Biochemist: The target is a HigA family addiction module antitoxin from Vibrio.

Target sequence: MIAWGSSERSNQNARTKHEPVGVGTILKTEFLDSLSISESKLASALGIDKSVVDGLISGDITITPLMAAKLAIALGTTPDFWLNIQHAVDIWQSHRAIETIQQSITPLVTQR

Starting binder: MSKQERRVEEEIKKFEELSKRLSKLKGKEAKSGEHFLKKFYDRMEELKKELEKGSSEELIYEVEILLLQAEAGMEHYGRKAAKAEAAAQ

Backbone model:
């Protein structure tokens, strides 16, 4: 039996080892762990549910400009710091998406 | 050397310059910055090896992605290290 939507390449990006470091990883390793700040303490400081912090760390929740501002205030960064880390992920994901959707999009400009 | 290869080499040099600048900083914030930047060293070395093989245009955006994140770290930790030095005077 061949699983149409579960091939290693179609569901998992064949180059996952090349995916940039995400906001969640940086938040967890370079701030929370490094400064001994618990997820619960961060959630309280930001005025949000712990589940939102957990989602940011796991990557299930994508950082927004408002959240970047909250993290900047709480952790002593700029919002730009978080947004630039996410921007790299967005660029990578966009290039990956092109590989998936190229056959369904009609080019209006020649790409040489 | 092709235009794309020249561009990739320029971006790699920027990454190496950032790493060198960070290694010259002092104090706890500089150590934190080195820890941050370490997440990108292995991937950048992989990309350099791919360039030596005459790799595809794909390298351009991968190097730009790493540089974008490395620059974010340098801006953050470099600023904090400079503030810590000024406060200690």
């Amino acid at each position: 039996m061949i699983a149409w939507g579960s091939s290693e390449r179609s569901n998992q990006n064949a180059r996952t080892k090349h995916e940039p470091v995400g906001v969640g990883t940086i938040l967890k390793t370079e701030f929370l762990d490094s400064l001994s700040i618990s997820e619960s303490k961060l959630a309280s400081a930001l005025g949000i549910d712990k589940s939102v912090v957990d989602g940011l760390i796991s990557g299930d929740i994508t950082i927004t400009p408002l959240m970047a501002a909250k993290l900047a205030i709480a952790l002593g960064t700029t919002p730009d710091f978080w947004l630039n880390i996410q921007h790299a992920v967005d660029i990578w994901q966009s290039h990956r998406a092109i590989e998936t959707i190229q056959q369904s999009i009609t080019p209006l400009v020649t790409q040489r | 050397m092709s235009k794309q290869e020249r561009r990739v080499e320029e971006e790699i040099k920027k990454f190496e310059e950032l790493s060198k600048r960070l290694s010259k900083l002092k104090g706890k914030e500089a150590k934190s910055g080195e820890h941050f930047l370490k997440k990108f060293y292995d991937r950048m070395e992989e990309l350099k090896k791919e360039l030596e093989k005459g790799s595809s245009e794909e390298l351009i955006y991968e190097v730009e992605i790493l540089l974008l994140q490395a620059e974010a770290g340098m801006e953050h930790y470099g600023r904090k290290a400079a503030k810590a030095e000024a406060a200690a005077q």

All structures and binding effects here are computed, and none has been tested experimentally.

The first trial is F40V+R79T. On binder helix 2, F40 rests against target V21; on helix 3, R79 grazes target G76, T77 and T78. Is predicted binding diminished?

Structural biologist: Yes, greatly. The binder can no longer be placed reliably on the target. Losing the aromatic ring may remove important packing, but the effects of the two replacements can't be separated. The starting design remains our template, the best design so far.

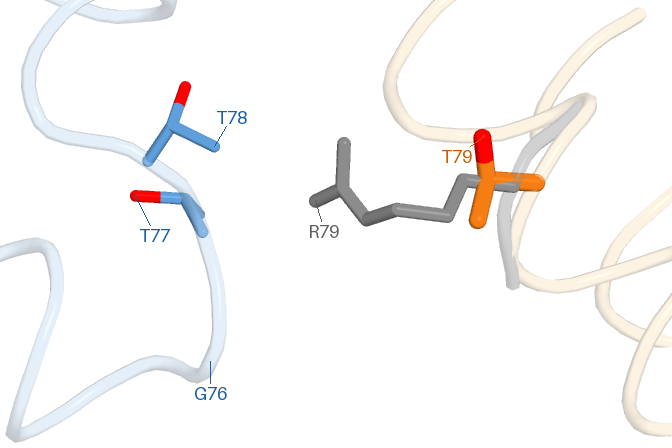
R79T beside target G76, T77 and T78, with the old side chain gray, the new one orange and target residues blue. Dashes in these pictures mark polar contacts in a single prediction; the description keeps to bonds found in a majority of the models.

Biochemist: Binder R43, on helix 2, touches and hydrogen-bonds to target H18. Would R43A be expected to bind better or worse than the template?

Structural biologist: Better, by prediction, so R43A is carried forward. Alanine makes no lasting contact, but binder E62 now hydrogen-bonds to target H18, binder S32 bonds to the target's E30 backbone, and binder F40 meets target W4. Binder F36 and K39 lose some packing. Removing the long arginine may let the helices settle differently.

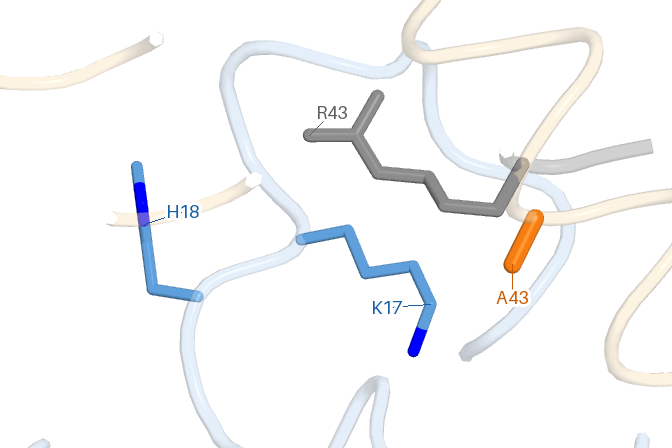
R43A beside target K17 and H18.

Biochemist: On binder helix 3, I65 nestles among target P20, A88, I91 and W92. Any predicted benefit from I65V?

Structural biologist: None; it's a predicted liability. Valine keeps those partners, but the binder shifts, gaining some helix 2 packing while losing the contacts that came with R43A. The smaller side chain may seat this template less well.

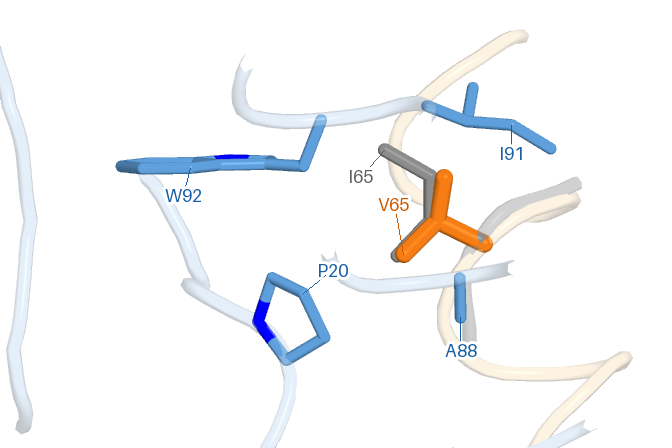
I65V among target P20, A88, I91 and W92.

Biochemist: On binder helix 2, F36 contacts target I26 and E30; on helix 3, Y61 lies against target I91, W92 and H95. Does F36N+Y61L diminish modeled binding?

Structural biologist: No, it is essentially undiminished in the model, and the template stays. Asparagine has no stable partner, while leucine keeps target I91 and H95. The binder sits differently, which may offset the loss of both rings.

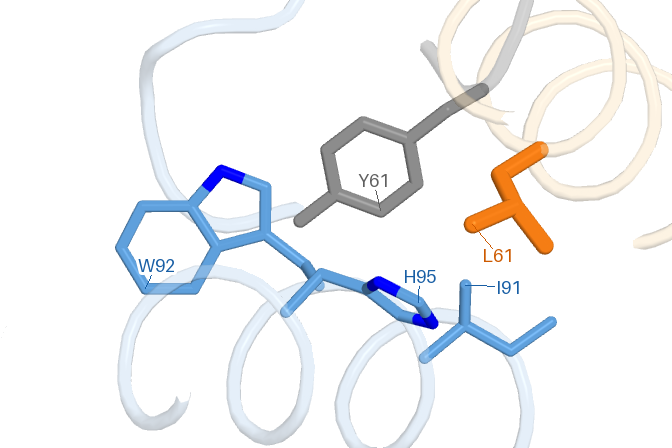
Y61L beside target I91, W92 and H95.

Biochemist: E50, on binder helix 2, has no consistent target contact. Is E50A predicted to bind better or worse?

Structural biologist: Neither; the prediction is about the same, so E50 stays. Alanine also finds no partner, which may explain the indifference, although binder E62 loses its hydrogen bond to target H18.

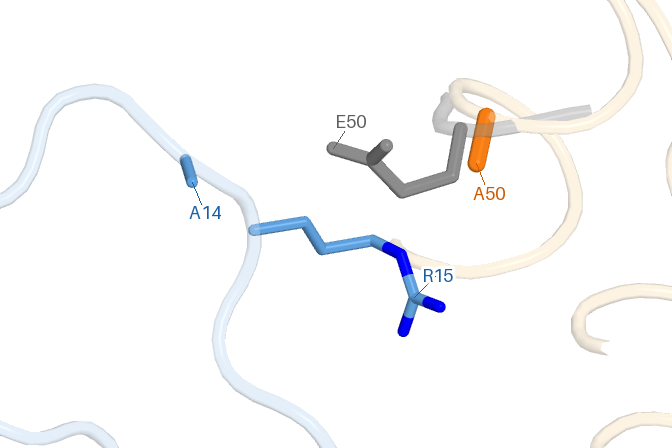
E50A with target A14 and R15.

Biochemist: On binder helix 2, L47 has no regular target partner; on helix 3, A72 brushes target F81, N84 and I85. Any expected benefit from L47R+A72L?

Structural biologist: None. It's a severe predicted liability, with no dependable binding arrangement. Leucine may crowd the target where alanine fits, or arginine may disturb the binder's own packing.

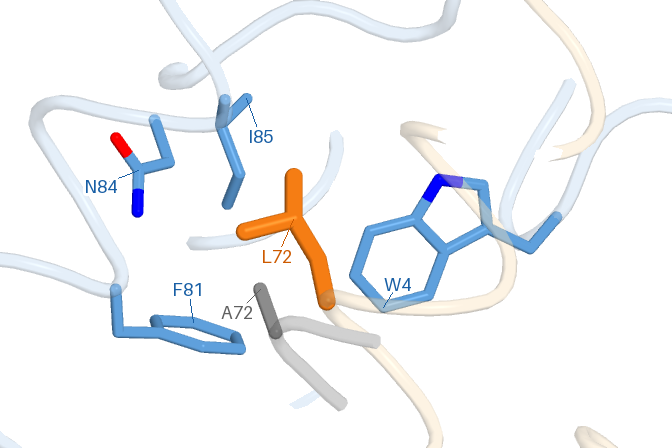
A72L near target W4, F81, N84 and I85.

Biochemist: Binder R79 only skims the target loop at G76, T77 and T78. Is computed binding diminished with R79Q?

Structural biologist: Yes, computed binding falls. Glutamine doesn't engage the target. Binder F36 and K39 recover some packing, but binder S32 loses its hydrogen bond and binder F40 leaves target W4. Arginine's reach or charge may help position the binder, though its light contact doesn't establish that.

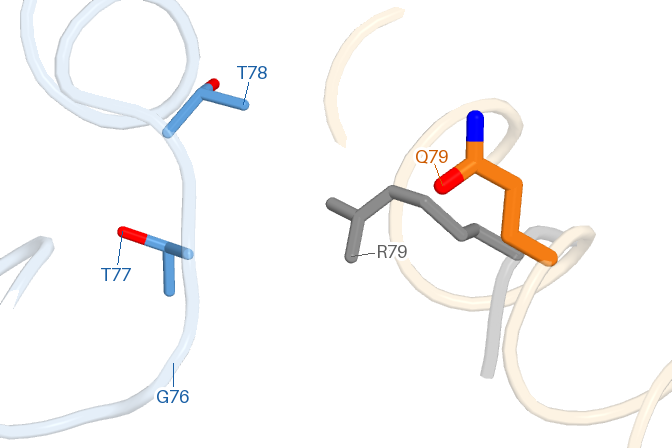
R79Q beside target G76, T77 and T78.

Biochemist: On binder helix 3, Q69 touches target P20, I85 and A88 and hydrogen-bonds to the target backbone at V21 and I85. Binder A72 sits lightly by target F81, N84 and I85. Should we expect Q69I+A72M to bind better or worse?

Structural biologist: Far worse, by prediction, and no trustworthy placement emerges. Isoleucine's side chain cannot make glutamine's hydrogen bonds, and methionine may be too large for alanine's space. Either replacement could be responsible.

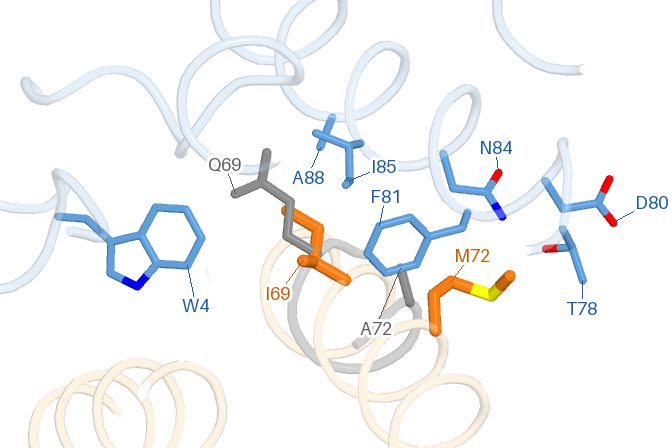
Q69I+A72M near target W4, F81, N84, I85 and A88.

Biochemist: V8, on binder helix 1, doesn't engage the target, while E62, on helix 3, hydrogen-bonds to target H18. Any modeled benefit from V8I+E62A?

Structural biologist: Yes, a predicted benefit, and this becomes the template. Binder I8 stays out of contact, while A62 sits against target H18. Binder K39 hydrogen-bonds to the target's A3 backbone, and binder F40 and A43 reach target I2. A small nonpolar group may suit the histidine ring, but I8 could also help within the binder.

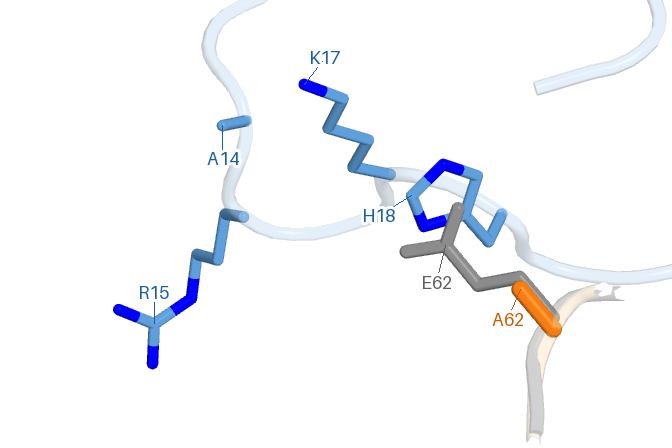
E62A near target A14, R15, K17 and H18.

Biochemist: E58, on binder helix 3, just reaches target H18. Is predicted binding diminished with E58D?

Structural biologist: No, the prediction holds about level, so E58 stays. Aspartate makes no persistent contact, and binder Y61 gains a hydrogen bond to the target's I91 backbone. Keeping the charge while losing a marginal contact probably changes little.

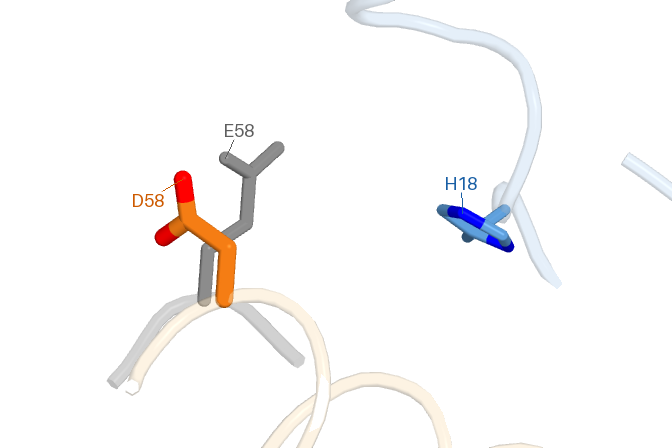
E58D beside target H18.

Biochemist: H76, on binder helix 3, leans on target T77 and F81. Would H76F be expected to bind better or worse?

Structural biologist: Much worse in the model. Phenylalanine keeps both partners and adds target F31, and binder L47 meets target H18. However, binder F36 and K39 leave target W4, and K39 loses its bond to the target's A3 backbone. The larger, nonpolar ring may fit locally at the expense of helix 2's contacts.

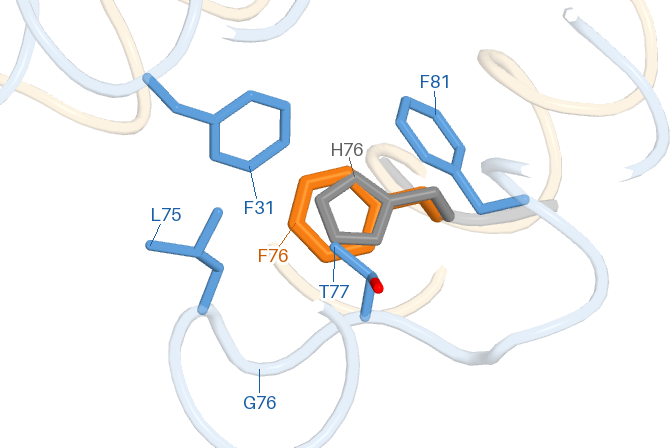
H76F among target F31, L75, G76, T77 and F81.

Biochemist: In the template, binder F36 lies against target W4, I26 and E30, and binder E58 grazes target H18. Any computed benefit from F36R+E58S?

Structural biologist: None; it's a large predicted liability. Arginine forms a salt bridge with target E30, and serine has no lasting partner. The binder moves, bringing its A72 against target W4 and I85 and bonding its E75 to the target's T78 backbone. Meanwhile binder K28 leaves target L35 and S36, and binder S32 loses its hydrogen bond. Since a variant with N36 holds level, the trouble may lie in accommodating arginine more than in losing the ring, though serine could contribute.

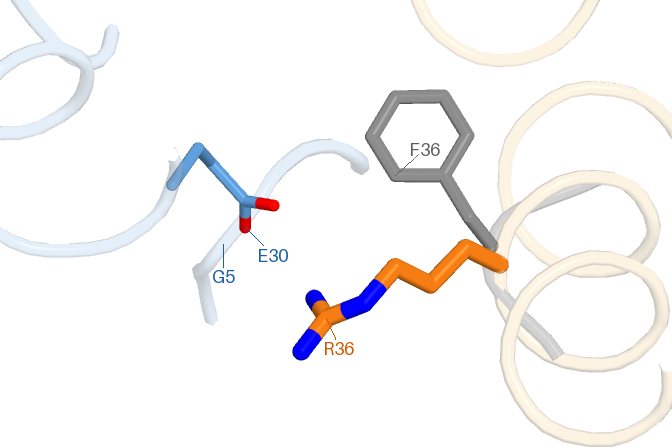
F36R near target G5 and E30, with the old binder superimposed on the new placement.

Biochemist: Binder H76 still rests on target T77 and F81. Does H76S diminish modeled binding?

Structural biologist: Yes, sharply, and the model finds no convincing complex. Serine is probably too short to reach those partners. Taken with phenylalanine, this suggests that histidine's particular size and polarity suit the site.

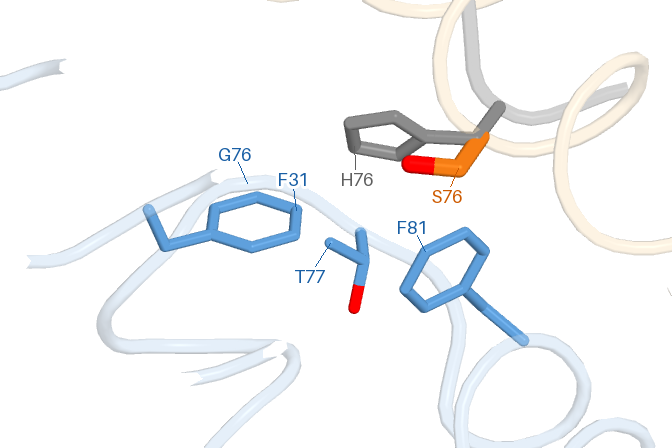
H76S near target F31, G76, T77 and F81.

Biochemist: I12, on binder helix 1, makes no sustained target contact. Is I12L predicted to bind better or worse?

Structural biologist: Neither; predicted binding is about the same, and I12 stays. Leucine is also away from the interface, and probably fills a similar hydrophobic role in the binder.

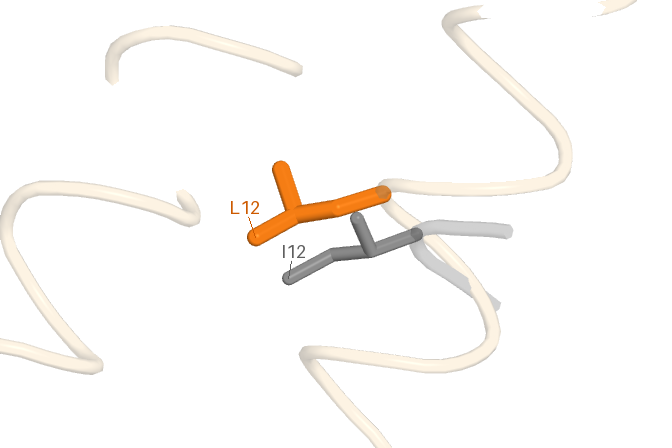
I12L, with no target residue close enough to show.

Biochemist: On binder helix 3, I65 sits among target P20, A88, I91 and W92, and L68 touches target N84, H87 and A88. Any expected benefit from I65V+L68I?

Structural biologist: Yes, predicted binding improves, and both replacements join the template. Valine keeps the same partners, while isoleucine holds target N84 and A88 and releases H87. Binder E46 forms a salt bridge with target K17, and binder E58 meets target R15. Binder F36 leaves target W4, but its backbone hydrogen-bonds to target E30. I65V alone is unfavorable on the earlier template, so context seems to matter. These residues, a helical turn apart, may fit well together, but L68I or the intervening replacements could account for the difference.

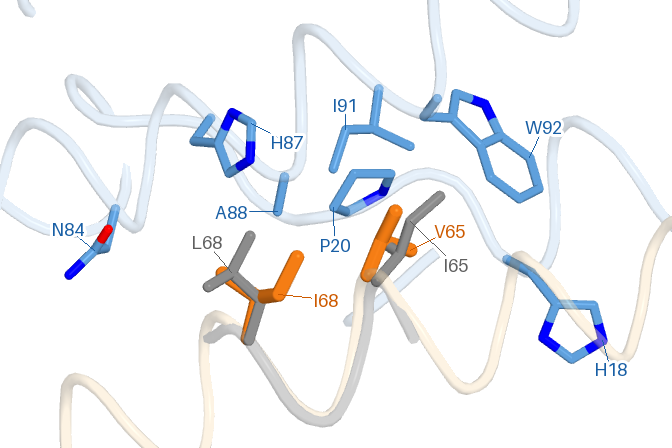
I65V+L68I among target P20, N84, H87, A88, I91 and W92.

Biochemist: On binder helix 2, E46 now pairs with target K17; on helix 3, K80 hydrogen-bonds to the target's G76 backbone. Is computed binding diminished with E46D+K80I?

Structural biologist: No, it is about unchanged in the model, and the template stays. Neither new residue holds a target contact, and binder E58 loses its salt bridge to target R15. These polar links may add little because water competes for them.

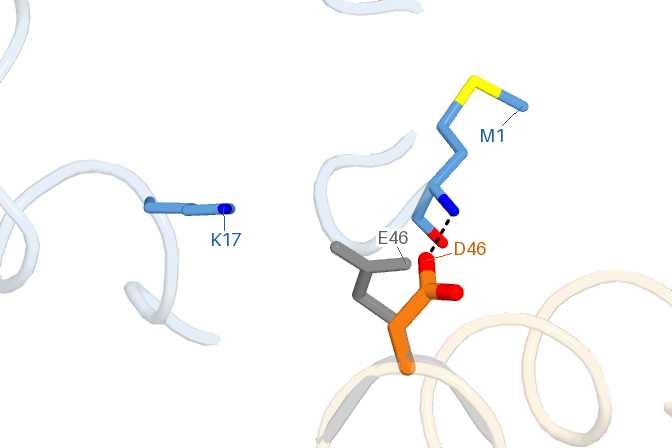
E46D near target M1 and K17.

Biochemist: On binder helix 2, L47 brushes target H18; on helix 3, Y77 skims target E30 and F31. Should we expect L47T+Y77Q to bind better or worse?

Structural biologist: Far worse, by prediction. Threonine still grazes target H18, and glutamine has no regular partner. Binder R79 settles on target T78, but binder K28 loses target L35 and S36, and binder S32 loses its bond to the target's E30 backbone. The old residues' light contacts hardly explain so large a drop; one or both may brace the binder's helices.

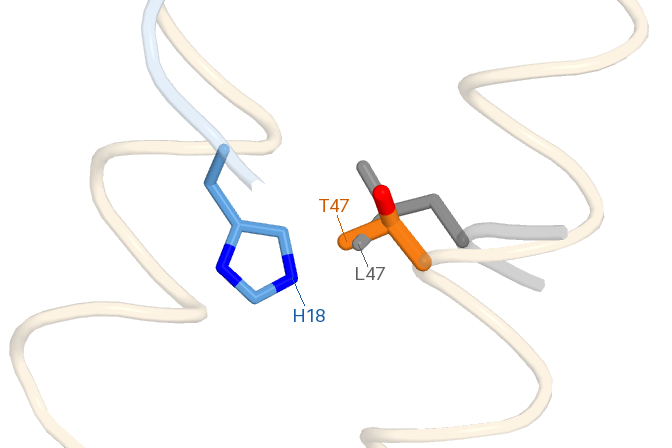
L47T beside target H18.

Biochemist: On binder helix 2, H35 touches and hydrogen-bonds to target E30, and K39 lies against target W4. Any modeled benefit from H35R+K39Y?

Structural biologist: None. It's a predicted liability. Arginine makes a salt bridge with target E30, and tyrosine contacts target W4, G5 and R9, hydrogen-bonding to R9. Binder L47 also meets target H18. However, binder S32 trades target E30 for S34, and binder F36 trades target E30 for W4. The new contacts may not make up for the disrupted network around E30.

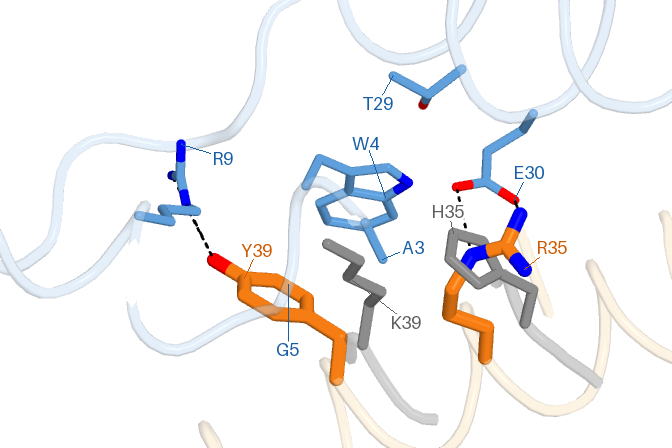
H35R+K39Y near target W4, G5, R9 and E30.

Biochemist: Which design comes out best overall?

Structural biologist: The one carrying V8I+R43A+E62A+I65V+L68I. It is predicted to bind far better than the starting design, and its interface is modeled with confidence.

Final binder: MSKQERRIEEEIKKFEELSKRLSKLKGKEAKSGEHFLKKFYDAMEELKKELEKGSSEELIYAVEVLLIQAEAGMEHYGRKAAKAEAAAQ

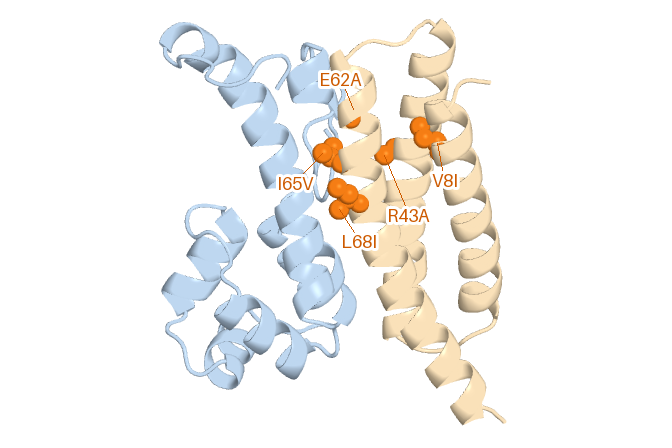
The final complex, with the target pale blue, the binder pale orange and side chains that differ from the start as orange spheres.

Biochemist: What does this target want from a binder?

Structural biologist: The predictions favor an interface carried by binder helices 2 and 3. On helix 3, they favor branched hydrophobic residues at 65 and 68, here valine with isoleucine, around target A88. Binder Y61 covers target W92 and H95, although a variant with leucine there holds level. They also favor keeping glutamine at 69 to hydrogen-bond to the target backbone, histidine at 76 against target F81, and arginine at 79.

On helix 2, the best model gathers binder S32, H35 and F36 around target E30, with binder K28 on target L35 and S36, and binder K39 and F40 on target W4. Near target H18, the predictions favor alanine at binder position 43 and probably 62. The salt bridges to target R15 and K17 appear dispensable.

They disfavor phenylalanine or serine at binder position 76 and glutamine at 79. Paired replacements also warn, less specifically, against bulk at 72, arginine at 36, valine at 40 and polar replacements at 47 or 77. Several variants gain a local contact yet are predicted to bind worse, so the predictions favor side chains that fit while keeping both helices seated.